Interviewer: The target is an archaeal ACT domain-containing protein: MNTAELTEQYIESHKSIKDCLKHGIINYSSLSRKISRDLRIEKKSSKDAILIAAIRYTKKVKSEKIKEEEIKSLLRESDLEIKNRISVFVLEKGVYLDSLIDLEKKVRKNDDVFFSVEGTKSITLVISEKYGDEASRQFGDKTIARSSRNAVVIVKSPKSIEKVSGVLGYLATLFSDNNVNILESLSCWTDTLFIVREDDVAKVMQFMKFD

The starting design is a 64-residue minibinder: MRRRRIFERAVRFLLKNGEFRFRLRREDGRLVVEVEPTDPDSRLNELIDRAQPLVTEYAESPSR

Folding the sequences together gives this model.
Amino acid sequence: MNTAELTEQYIESHKSIKDCLKHGIINYSSLSRKISRDLRIEKKSSKDAILIAAIRYTKKVKSEKIKEEEIKSLLRESDLEIKNRISVFVLEKGVYLDSLIDLEKKVRKNDDVFFSVEGTKSITLVISEKYGDEASRQFGDKTIARSSRNAVVIVKSPKSIEKVSGVLGYLATLFSDNNVNILESLSCWTDTLFIVREDDVAKVMQFMKFD
Amino acid sequence: MRRRRIFERAVRFLLKNGEFRFRLRREDGRLVVEVEPTDPDSRLNELIDRAQPLVTEYAESPSR
């Protein structure tokens, strides 16, 4: 590894130092000496080369903060909608399409939740829990798994989301950092949807304020 | 910090007792939180009346 790569790797593996660089509160000369000693590269790399590498990497780290602020600004302009009492069914492929369509029409007529996604081995059906017994009766012989007491979280973003990269990744990190499991996720144009446990809704509403 | 716990309790109370739609949106720079029942049960409206002020107070408070 060259001096720049060693310096970058050191900073990435030391979160407290990386955070200080993001905030502009670290002495580069002191940092370069610390890196040189800790990596035992006094003979391989000059302190000036390590210093320059740290300064250049700080630009990258600060651009990550600028990108994060761009994403947060977009999310502040987004609306959030949450509906509880959601059931999730995992269905075998081979369910009668007409039956699935008929159920969808009934659910959507009442402005209730219906989403289905066909994968390579199964169909995931996300539906308002009030239709769960009906879905079980219609598809019971094809049901691999059923869960209840979930909620759907819908992030309704402005069209500008098409021009901002990394939004889905940022959101997924938020859920992970707050120990909220994502049971299902999908995005459709400007909407991003997550299925979570109902018990986690209050947490989600808190970290999704985007102040 | 105390407002976050009260907010969490209010939300959990609602979710245990009914089916709701929560909408969070920015209106003139302010965060507005609306709670609606998804069925016509009048008891849910009473629960909303009890919880809505706590949800609104939290949404209007600064995050710091």

Where do they meet?

Designer: The binder's first strand pairs with the target strand running from D79 to R85, while its helices lean against the target helix bearing A202, M205, Q206 and K209. Every structure and binding outcome here is a prediction, and nothing has been measured.

Interviewer: What does R26D do? The binder's R26 forms a salt bridge with the target's D211 and a hydrogen bond to the backbone of K209.

Designer: Predicted stability is about the same. The aspartate gives up both interactions and puts a negative charge near D211, so the contacts don't explain the tolerance. The starting design remains the running best.

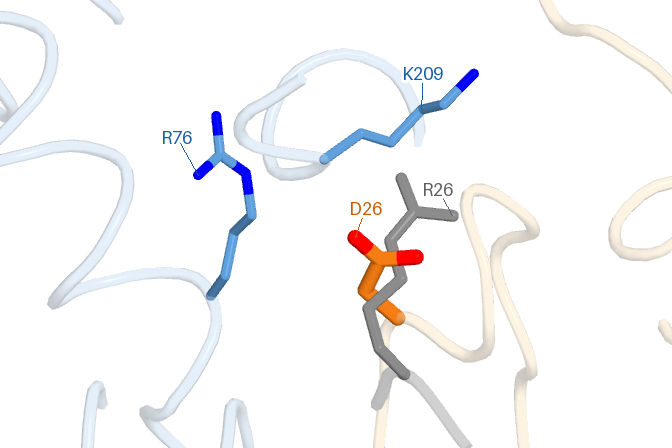
R26D near the target's R76 and K209, with the old binder laid onto the new pose; old side chains are gray, new ones orange and target residues blue. Each close-up shows one of several predicted models, with close polar atoms joined by dashes; the text counts only contacts that most of the models share.

Interviewer: How about V11M, N17D, R21Y and L31D together? On the target, V11 touches A202 and M205, N17 grazes R85, R21 forms salt bridges with E81 and D111, and L31 meets K209.

Designer: This mutant is predicted to destabilize the complex greatly, and no reliable binding arrangement emerges. Crowding at position 11 or charge at the formerly greasy position 31 could be responsible, but neither is tested alone.

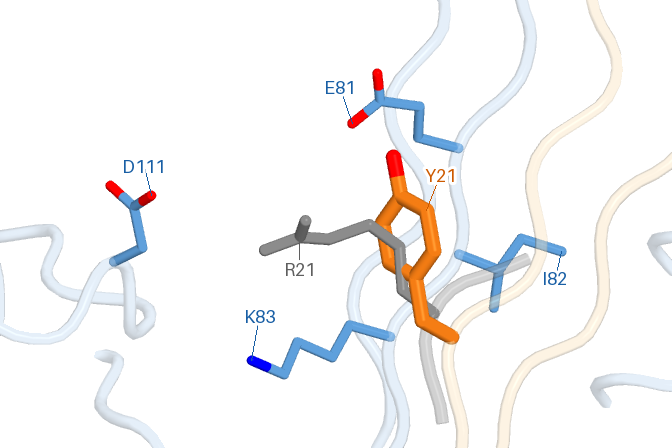
R21Y with the target's E81, I82, K83 and D111.

Interviewer: And R23S, replacing a strand arginine that pairs with the target's E81?

Designer: The prediction hardly moves, so R23 stays. Serine only brushes the target's L80. The lost salt bridge seems dispensable, perhaps because water competes for exposed charges.

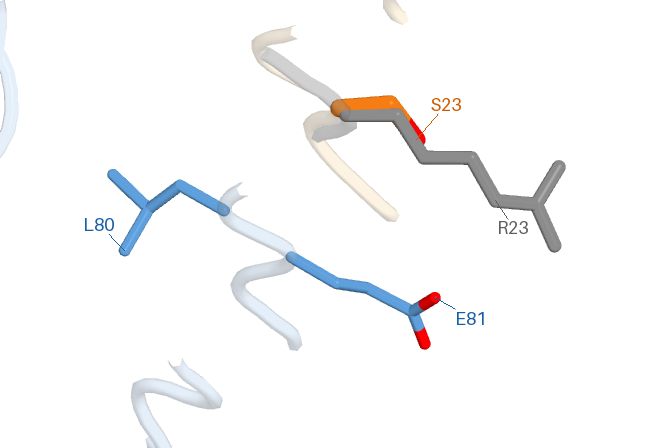
R23S beside the target's L80 and E81.

Interviewer: In the binder's first helix, R4 rests against the target's Q206 and hydrogen-bonds to it through its backbone. What about R4I?

Designer: It leaves predicted stability essentially unchanged and isn't kept. Isoleucine makes little contact with Q206, while the binder's D39 gains a salt bridge to the target's K130. Either that compensates or R4 contributes little.

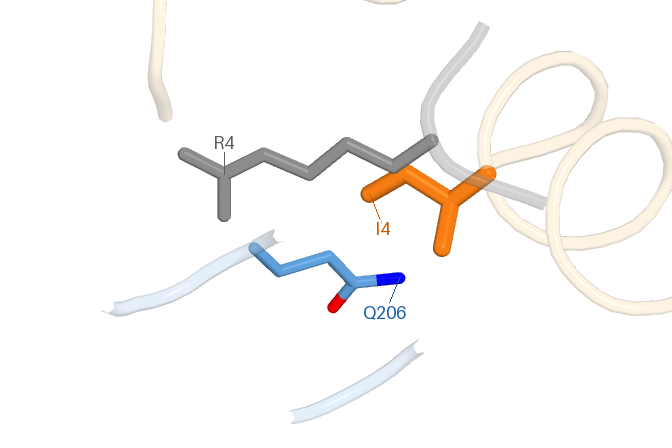
R4I next to the target's Q206.

Interviewer: Take E8I with Y58Q. E8 touches the target's A202 and hydrogen-bonds to Q206; Y58, in the second helix, lies against Q206 and K209.

Designer: The pair is predicted to destabilize the complex. I8 reaches M205 and Q206, but Q58 has no lasting target contact, and the binder's F7 loses M205 and Q206. Poorer coverage of the target helix is a plausible cause, though I can't divide the blame.

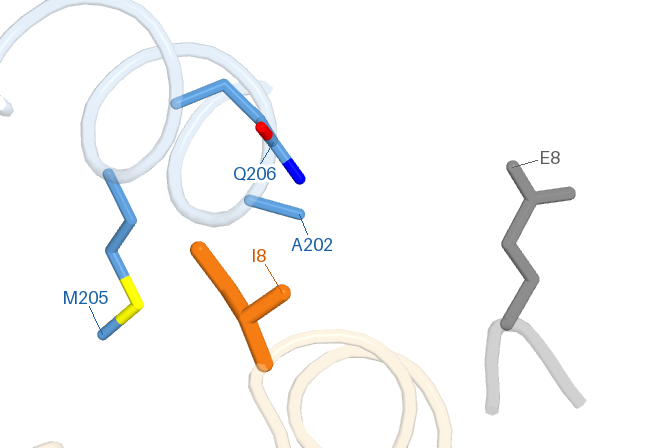
E8I with the target's A202, M205 and Q206, the old binder laid onto the new pose.

Interviewer: What happens with R4K, F20S, L31Q and P62A? R4 meets the target's Q206, F20's backbone bonds to N84, L31 touches K209, and P62 skims D211.

Designer: A large destabilization is predicted. K4 still touches Q206, S20 bonds to N84 through its backbone, and Q31 and A62 contact K209. However, the binder's Y58 loses its packing against Q206 and K209. Removing the F20 ring and the leucine may loosen the binder's own fold, which a list of target contacts wouldn't reveal.

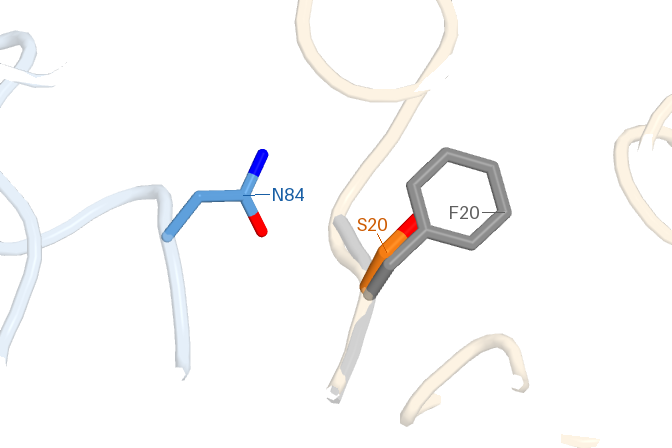
F20S alongside the target's N84.

Interviewer: Suppose we combine V11Y and T38W. V11 sits against the target's A202 and M205, and T38 only just reaches K130.

Designer: Together they are predicted to destabilize the complex severely, leaving no trustworthy pose. Both rings are much bigger than the side chains they replace. Both mutants that enlarge V11 lose their pose, suggesting limited room there, although each carries other changes.

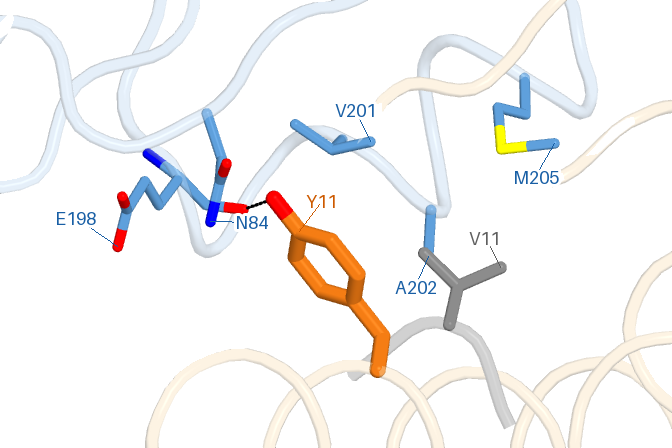
V11Y with the target's N84, E198, V201, A202 and M205.

Interviewer: Consider R4Q, E8D, L15E and F22Y. R4 and E8 contact the target's Q206, and L15 nestles among N84, E198 and V201. F22 pairs its backbone with I82 and touches M205.

Designer: The predicted complex is much less stable. Q4 and D8 hydrogen-bond to Q206, and Y22 keeps the strand pairing while contacting I82, V201 and M205. E15, though, brings a negative charge close to E198. I suspect that repulsion, along with the cost of shielding a carboxylate from water, but the replacement isn't isolated.

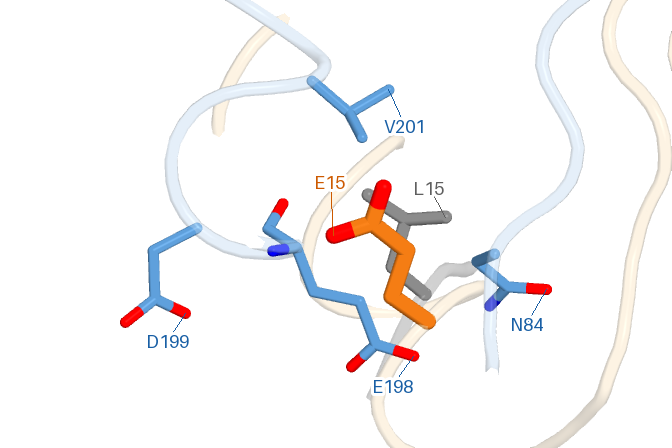
L15E among the target's N84, E198, D199 and V201.

Interviewer: The binder's E19 touches the target's R85 and lies near the similarly charged D112. How does E19V fare?

Designer: There is no appreciable change in predicted stability. Valine keeps the R85 contact and removes the like-charge pairing, which apparently costs little. The running best is still the starting design.

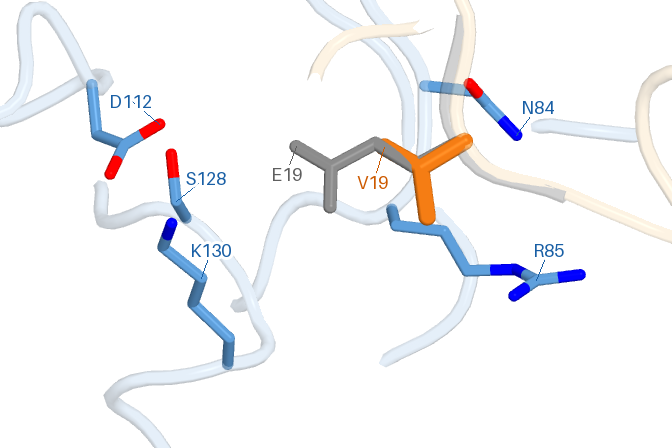
E19V with the target's N84, R85, D112, S128 and K130.

Interviewer: What of L24Q? That leucine pairs its backbone with the target's L80 and rests against L80 and M205.

Designer: L24Q is predicted to stabilize the complex, and the mutant becomes the running best. Glutamine preserves those contacts and adds a hydrogen bond to the backbone of M205, as does the binder's Y58. Some contacts elsewhere disappear, including R26's salt bridge. Glutamine probably suits this spot because its carbon stem can pack while its amide tip finds a polar partner.

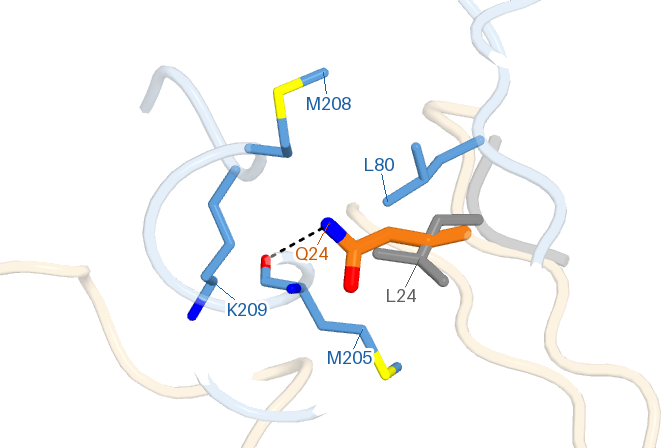
L24Q with the target's L80, M205, M208 and K209.

Interviewer: From there, take R4M, Q24M, R25K and V33F. R4's backbone bonds to the target's Q206, Q24 links L80 and M205, R25 touches D79, and V33 grazes M205.

Designer: They are predicted to destabilize the complex, so they are dropped. M4 touches Q206, K25 retains D79, F33 meets M205, and M24 adds contact with M208. Yet the hydrogen bonds from positions 24 and 58 to M205's backbone vanish. That fits a preference for glutamine over either leucine or methionine, though the other replacements may contribute.

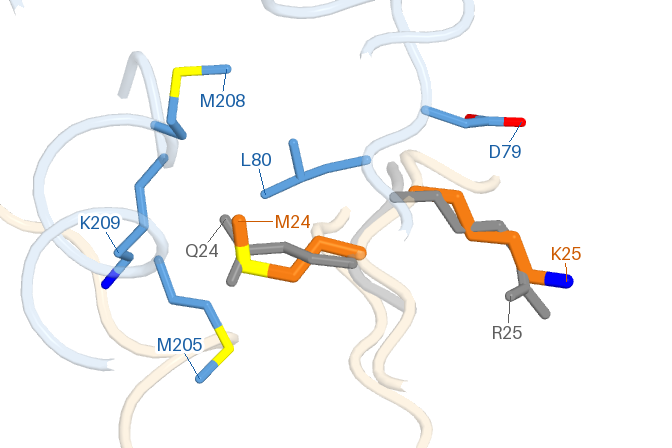
Q24M and R25K near the target's D79, L80, M205, M208 and K209.

Interviewer: And E8H with L31E? In the running best, E8 lies against the target's A202 and Q206, and L31 against K209.

Designer: The prediction is a destabilized complex. H8 keeps only A202. E31 still touches K209 but sits near the negative D211, and the binder's R26 and Y58 lose their hydrogen bonds to the target backbone. A neighbouring lysine may not be enough to make an acid welcome, although H8 could share the responsibility.

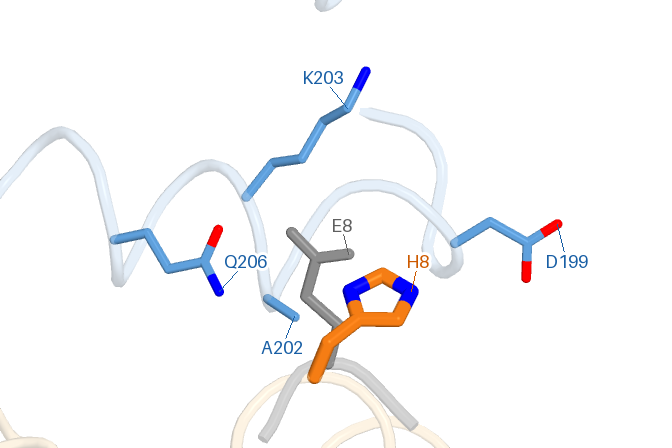
E8H with the target's D199, A202, K203 and Q206.

Interviewer: Near the binder's C-terminus, A59 lightly touches the target's K209 and S63 hydrogen-bonds to D211. What do A59M and S63N do?

Designer: This pair is predicted to stabilize the complex and joins Q24 in the running best. M59 spreads across M205, Q206 and K209, with a backbone hydrogen bond to K209. N63 only brushes K209 and D211, and the binder's E8 loses its packing. A long, flexible side chain covering the target helix is the likeliest benefit, but the two replacements are never separated.

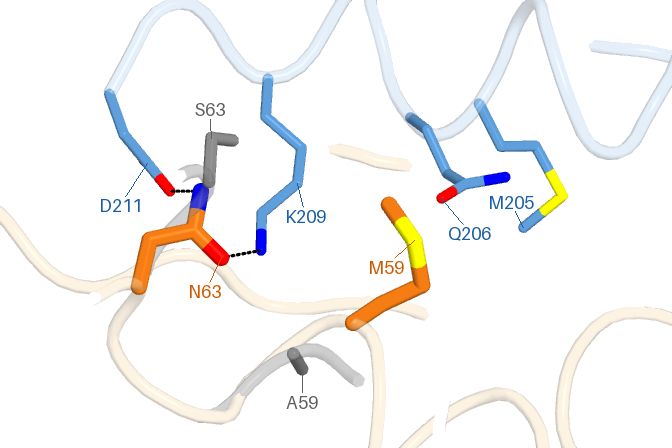
A59M and S63N with the target's M205, Q206, K209 and D211.

Interviewer: How about N17H, R21V, R26Y and S61A? N17 skims the target's R85, and S61 skims K209. R21 bridges to E81 and D111 near the positive K83. R26 bonds to D211 and K209's backbone, close to the positive R76.

Designer: Predicted stability rises, and all four enter the running best. H17 and A61 remain marginal contacts. V21 lies against E81 and K83, while Y26 touches R76 and K209 and keeps the backbone bond. Salt bridges go, but so does nearby positive charge. Valine also suits strands, and an aromatic ring can sit well against arginine and lysine. Since R26D removes the same positive charge without benefit, any gain at position 26 may owe something to the ring.

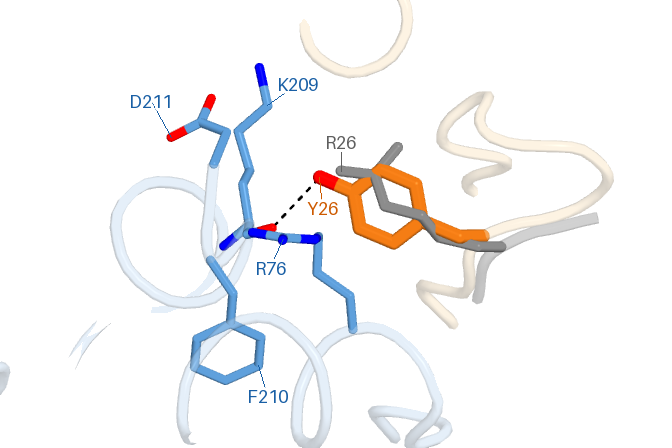
R26Y with the target's R76, K209, F210 and D211.

Interviewer: What about L31V, shortening the leucine that touches the target's K209?

Designer: That replacement alone is predicted to destabilize the complex, so leucine stays. Valine still reaches K209, but the binder's V11 loses the target's V201 and R25 loses D79, while E8 and E19 regain contacts. Leucine's extra reach may help seat the whole binder.

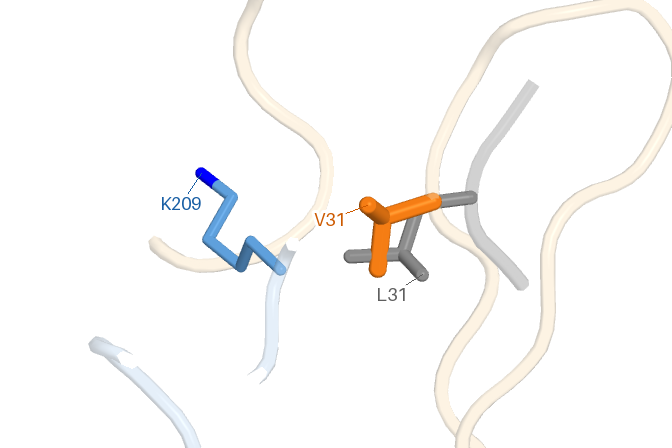
L31V beside the target's K209.

Interviewer: Which design comes out best overall?

Designer: The one carrying N17H, R21V, L24Q, R26Y, A59M, S61A and S63N. It is predicted to form a far more stable complex than the starting design, with a confidently modelled interface: MRRRRIFERAVRFLLKHGEFVFRQRYEDGRLVVEVEPTDPDSRLNELIDRAQPLVTEYMEAPNR

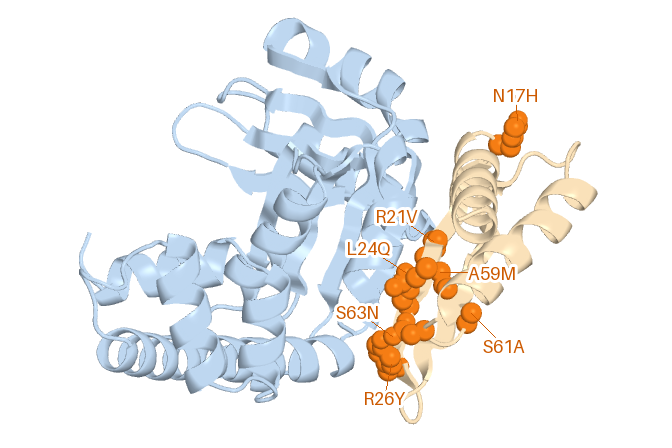
The whole final complex, with the target pale blue, the binder pale orange and side chains that differ from the start as orange spheres.

Interviewer: So what does this target want from a binder?

Designer: The predictions favor a strand whose backbone bonds to the target's L80, I82 and N84, with hydrophobic side chains covering the neighbouring helix. On the binder, that means F7 and F22 against M205, a compact V11 by A202, L15 by V201, and a long M59 across M205, Q206 and K209. The clearest preferences are glutamine at 24, bonding to M205's backbone, and leucine at 31. V21 and Y26 are favored as part of a group, while positions 4, 19 and 23 each tolerate a very different side chain.

With less certainty, because the evidence comes from combined replacements, the predictions argue against bulk at 11, acids at 15 or 31, and losing the rings at 20 or 58. Overall, they favor backbone hydrogen bonds and well-fitted packing over retaining every salt bridge.